Researcher: Which surface does this nanobody cover on its target, a DUF5689 domain-containing protein from Dysgonomonas?
Target: MKKYFLILFSIAFIYACKRSDTTFPTVIKEINNEDIIIQWLSNSELAPQKTEVIIAKTKKLVDTICIADNIVDVSFYNGILGECNIIVIGFLGTPYNNTQQTDIKNKTFNYQILIDHNYFEIHQMNERKIIHGGIIDKGTSTWRDFEGQKERYTPTLDDVKYTEKILTDSIVYIKREEPSHSDFITKNLNRYLRQYVGFMNENGDKIVWINFLYKNDSFINTAYLNDAVITVNDGGEYYWSIKVNITKNKLYDIAVNGDA
Starting binder: QVQLVESGGGLVQPGGSLRLSCAASGSGNPILIMGWYRQAPGEQRESVASMDDGLNPIYADSVKGRFTISRDNAKNTVALQMNSLKPEDTAVYYCHALVRLPYYINLYWGQGTQVTVSS

Predicted complex (target, then binder):
Amino acid sequence: MKKYFLILFSIAFIYACKRSDTTFPTVIKEINNEDIIIQWLSNSELAPQKTEVIIAKTKKLVDTICIADNIVDVSFYNGILGECNIIVIGFLGTPYNNTQQTDIKNKTFNYQILIDHNYFEIHQMNERKIIHGGIIDKGTSTWRDFEGQKERYTPTLDDVKYTEKILTDSIVYIKREEPSHSDFITKNLNRYLRQYVGFMNENGDKIVWINFLYKNDSFINTAYLNDAVITVNDGGEYYWSIKVNITKNKLYDIAVNGDA
Amino acid sequence: QVQLVESGGGLVQPGGSLRLSCAASGSGNPILIMGWYRQAPGEQRESVASMDDGLNPIYADSVKGRFTISRDNAKNTVALQMNSLKPEDTAVYYCHALVRLPYYINLYWGQGTQVTVSS
């Protein structure tokens, strides 16, 4: 048996203080371009805590660029154009967090890291789901007030989690109100980015408007999720919205974009 | 009122090349991202490549190494150089632009251009 490729004779033990491939034997995801390979790895299931690492590789160098237990994604923001590679690392966090850039430079290659905390988990029907979304603050204008809006508010994380629970529990509403789109929408519900906008109606009910933006549209970078409502004129079931009355546990006003 | 005009589609043999071009005209609002998506018959729409105003590209895994996106911020144009084309690249290719307006961000797209890879 070979340990880590760095310890040829014995790897009978795992040291938290030693870098080793056998400490992180599971490859969760690998991405690459012409210059660099990025691997997201996890530790042994025998380790006392789950820990994950992201490493960058070239022909000359292996560099550990992140060690954490809350990683949910890794991707390139930039390709081979420009001055450096930008590596986006997604972490479990809250929908309030703006994407942040940190600088990590290496003499062998230039890269920068973009940190995205706009992921949060929900637990429904014994399933853990990871949602990618941003909250629009009450101070951010939506151009026009929503129908029945008395005032804006900024949803809490608990409000957002409850909003998503209501959406899932009342999914039959979508089939009833949008029968031609419901199969696609419900099958792909986890493939949408979300924007959450809160308001209160005249009765003091808390309403959360959810703007859904299909993920495989690489044009909608997470850096804008908290910044302003993103609108799309066409695109059909890739772009839709709904209102959730979290005070009364009701869905209403589903709107699916038209096709071109 | 942003208008997007695509050009450069056509019929090409496997292994061949095409260059798509797209020009945006309209208001002087900042264009955050320009790029391309495609849709083949019977398939879901997929993102192909995009580029922000800092000239940082993002590519779909299926086209990395074969396609190159470029953008001219002064002319508000984006181009897609498609090399080593495969039959699987056959689709309608749509230009898109993500534009920052005073109170919202809007996504615009063009009418599309057909790319056919066939012997």

Modeller: Mostly loops. CDR3 pairs with the target backbone at V229 and T231, near W143, while CDR1 lies against target F219 and Y224. Numbering is sequential along each chain, not an antibody scheme. All structures and binding effects here come from calculation, not experiment.

Researcher: Take binder L to F at position 107. The leucine pairs backbones with target T231 and rests on V232.

Modeller: That is computed to be strongly unfavorable, leaving no reliable binding mode. The ring may be too bulky beside the paired backbones.

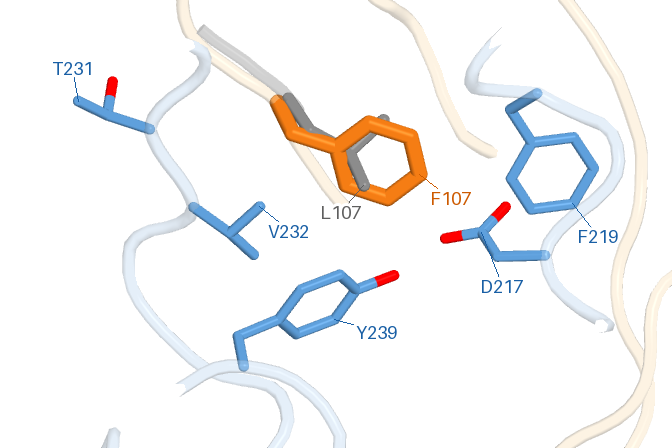
L to F at 107, overlaid on the earlier pose near T231 and V232, with the old side chain gray, the new orange and target residues blue. Only one of the repeated predictions is pictured each time, with dashes for its possible hydrogen bonds; the text follows the consensus of the predictions, so the two can differ.

Researcher: What about Y to F at 104 with I to V at 105? The tyrosine touches target W143 and T231; the isoleucine sits against Y224, A228 and I230 and pairs backbones with V229 and T231.

Modeller: The mutant is predicted to bind far more weakly, and its placement is uncertain. Valine may underfill the hydrophobic patch, but either substitution could be responsible.

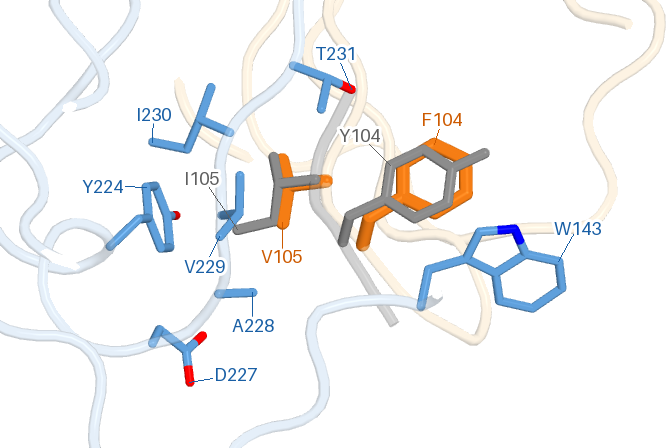
Y to F at 104 and I to V at 105, overlaid on the earlier pose near W143, Y224 and I230.

Researcher: And H to G at 96, where histidine leans on target F219?

Modeller: It is predicted to improve binding and becomes the baseline. Glycine hardly reaches F219, but binder Q44 and S50 gain hydrogen bonds to target E237 and S218. Removing bulk perhaps lets the framework settle closer.

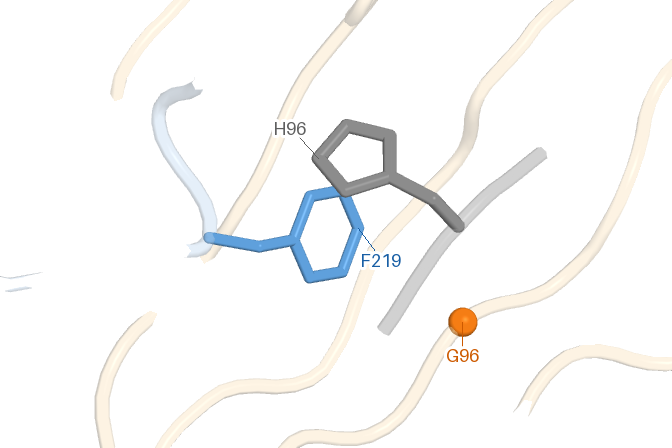
H to G at 96, with target F219.

Researcher: G to S at 35? That glycine only grazes target F219.

Modeller: This is predicted to be harmful. Serine also just grazes F219; binder L107 gains a backbone bond to target N233, while S50 loses its bond to S218. There may be little room for a side chain.

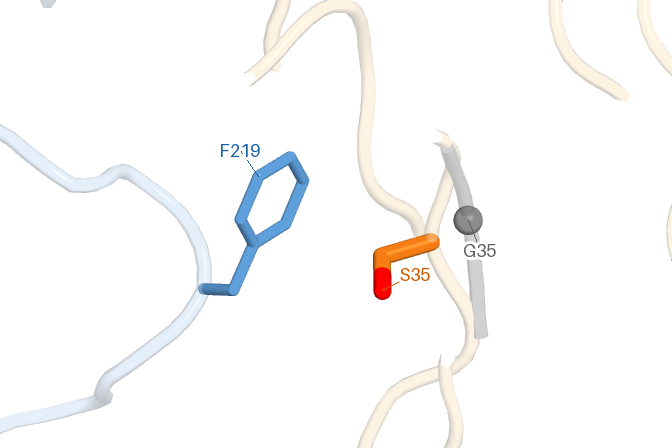
G to S at 35, with target F219.

Researcher: Consider Y to N at 104 with N to H at 106. The tyrosine lies against target W143 and T231, and the asparagine hydrogen-bonds to T231.

Modeller: The pair is predicted to bind more tightly, so both are carried forward. N104 still touches target W143 and now hydrogen-bonds to T231. H106 bonds to T231's side chain and backbone and contacts V232, while binder W109 trades its bond to target D234 for N233's backbone. Polar partners seem to suit the threonine, though the credit cannot be divided.

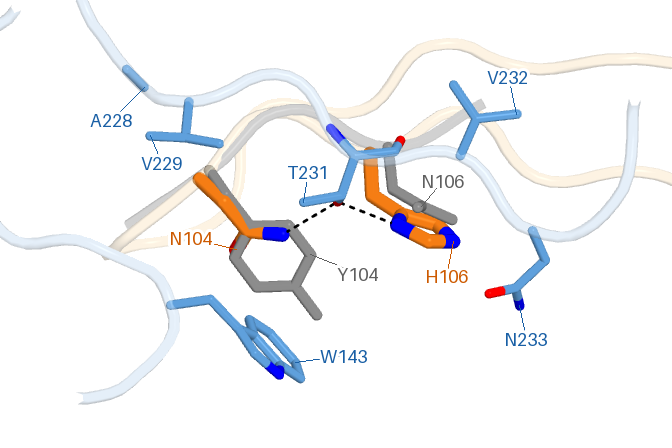
Y to N at 104 and N to H at 106, with target W143, T231 and V232.

Researcher: How about I to H at 33 with L to Q at 107? Both touch target F219, and the leucine retains its T231 and V232 contacts.

Modeller: Together they are predicted to impair binding. H33 still meets F219; Q107 loses it but keeps T231 and V232. Binder S47 and S50 also lose hydrogen bonds to target S218. Polar groups probably cover the phenyl ring less well.

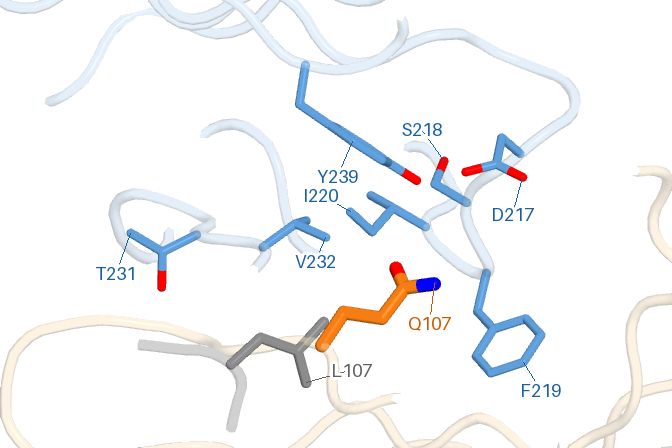
L to Q at 107, with target F219, T231 and V232.

Researcher: Y to Q at 59? Its backbone bonds to that of target G79.

Modeller: The effect is computed to be neutral, and the baseline keeps tyrosine. Glutamine's backbone bonds to G79 and also I80. Such bonding plausibly depends little on the side chain.

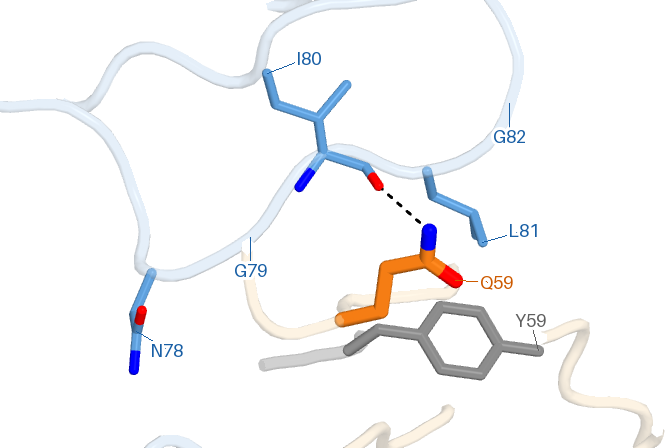
Y to Q at 59, with target G79 and I80.

Researcher: D to E at 53 with I to E at 58? The aspartate has no lasting target contact; the isoleucine rests on target Y77 and S218.

Modeller: These are predicted to be helpful and join the baseline. Yet E53 has no stable partner, E58 merely brushes target N78, and binder S50 loses its bond to S218. The contacts do not explain the gain.

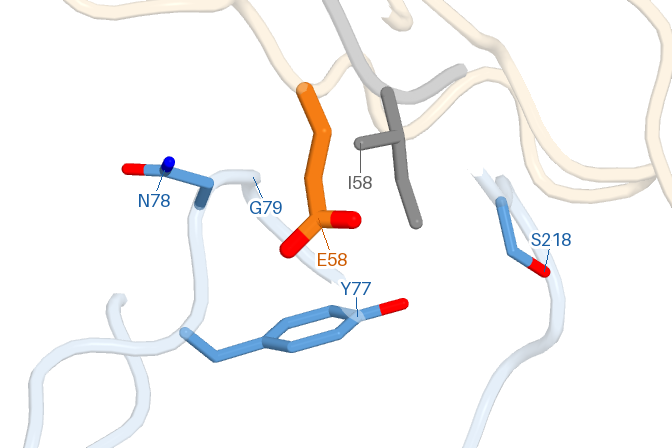
I to E at 58, with target Y77, N78 and S218.

Researcher: D to S at 52 with H to Y at 106? The aspartate has no persistent contact in this baseline; the histidine hydrogen-bonds to target T231 and touches V232.

Modeller: Much weaker binding is predicted. S52 reaches target N78 and binder Y37 bonds to D217, but Y106 only leans on T231. Losing histidine's hydrogen bonds is a likely contributor.

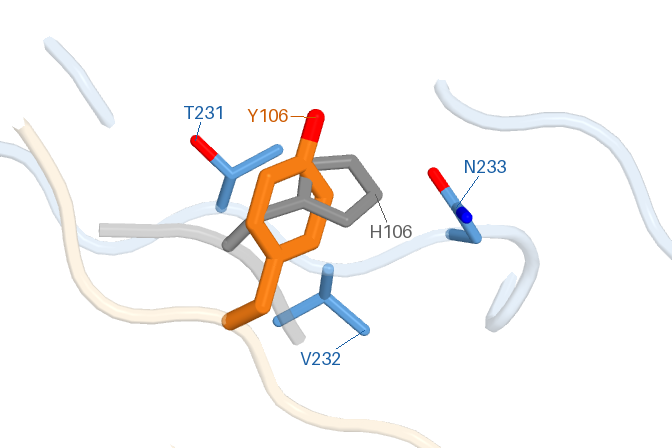
H to Y at 106, with target T231 and V232.

Researcher: G to W at 35 with L to V at 98? The glycine skims target F219, and the leucine nestles against I220 and Y224.

Modeller: This is computed to be highly unfavorable. The binder shifts, and neither new residue keeps a consistent target contact. Tryptophan may crowd the site, while valine may be too short.

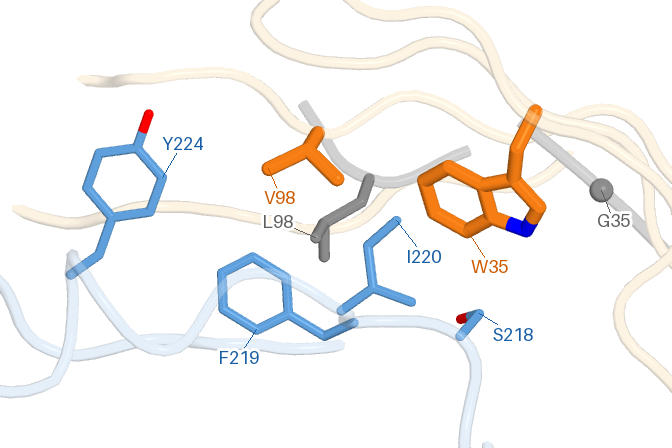
G to W at 35 and L to V at 98, with target F219, I220 and Y224.

Researcher: N to R at 104 with I to F at 105? The asparagine bonds to target T231, and the isoleucine fills the Y224, A228 and I230 patch.

Modeller: They are predicted to impair binding severely. The local contacts persist, R104 adds target W143, F105 adds D227, and hydrogen bonds form elsewhere. However, binder R100 loses its salt bridge to D227, possibly displaced by the added bulk.

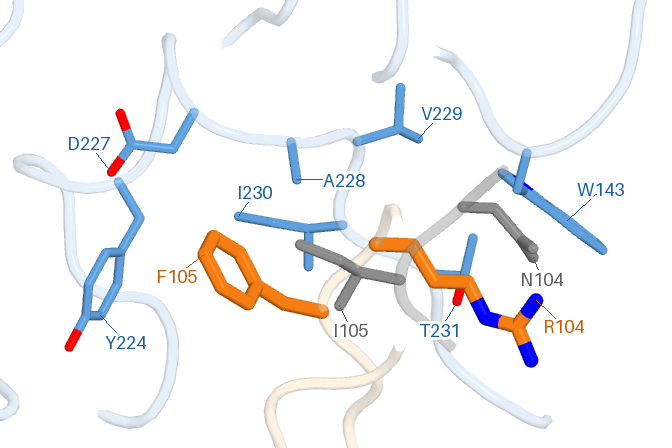
N to R at 104 and I to F at 105, with target W143, Y224 and D227.

Researcher: E to D at 58 with R to G at 100? The glutamate brushes target N78; the arginine makes that salt bridge.

Modeller: The mutant is predicted to bind more weakly. D58 touches target Y77, G100 has no lasting partner, and binder W109 leaves V232. The missing charge pair is the likelier cause, though it is not isolated.

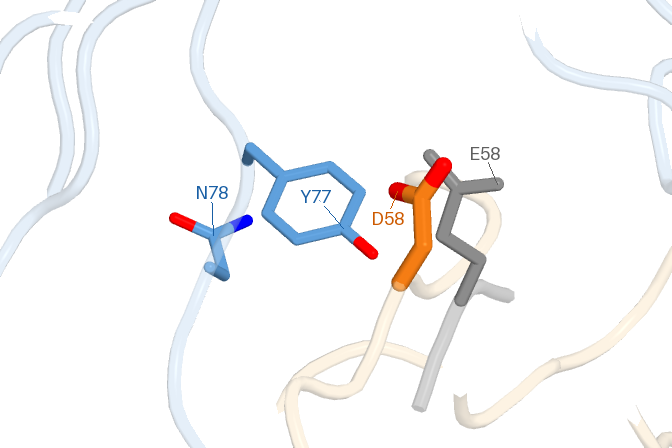
E to D at 58, with target Y77 and N78.

Researcher: L to Y at 32 with H back to N at 106? The leucine contacts target Y224, and the histidine holds T231 and V232.

Modeller: The combination is predicted to be harmful. Y32 keeps Y224 and adds a hydrogen bond to target D227. N106 still bonds to T231 but loses its backbone and V232, which may outweigh that addition.

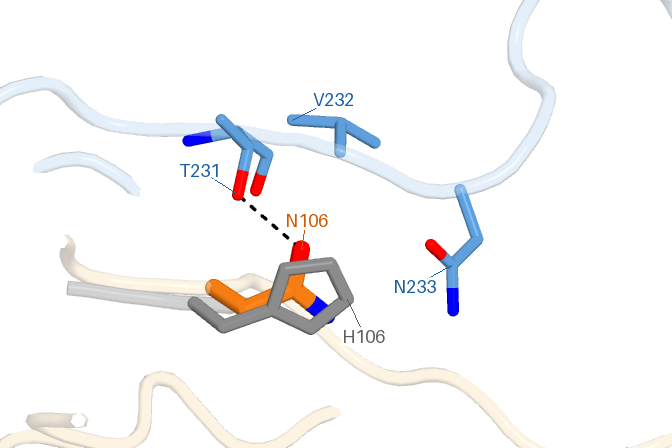
H to N at 106, with target T231 and V232.

Researcher: G to L at 35 with N to T at 104? The glycine is just within reach of target F219; the asparagine bonds to T231.

Modeller: That is computed to be unfavorable. L35 finds no stable contact, and T104 touches T231 without hydrogen bonding. Binder S47 and E58 move onto target F219 as I33 and Y37 leave it, again suggesting crowding at 35.

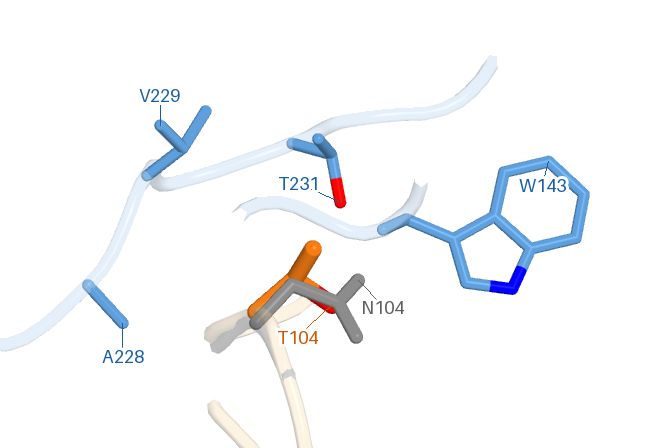
N to T at 104, with target W143 and T231.

Researcher: Which design is best overall?

Modeller: The one carrying E53, E58, G96, N104 and H106. It is predicted to bind far more tightly than the start, with a confidently modelled interface.
Final binder: QVQLVESGGGLVQPGGSLRLSCAASGSGNPILIMGWYRQAPGEQRESVASMDEGLNPEYADSVKGRFTISRDNAKNTVALQMNSLKPEDTAVYYCGALVRLPYNIHLYWGQGTQVTVSS

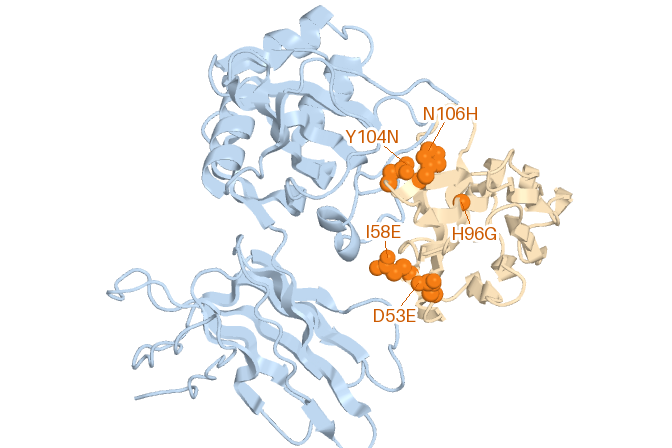
The final complex, with the target pale blue, the binder pale orange and substituted side chains as orange spheres.

Researcher: What does this target want from a binder?

Modeller: The predictions favor CDR3 backbone pairing with target V229 and T231, using aliphatic I105 and L107 for packing and polar N104 and H106 for hydrogen bonds to T231. They favor hydrophobic binder residues at 32, 33 and 98 over target F219, I220 and Y224, arginine at 100 opposite target D227, and glycine at 35 and 96. They disfavor enlarging 35, putting a ring at 107, resizing 105 or giving up the salt bridge, although the last two rest on paired substitutions.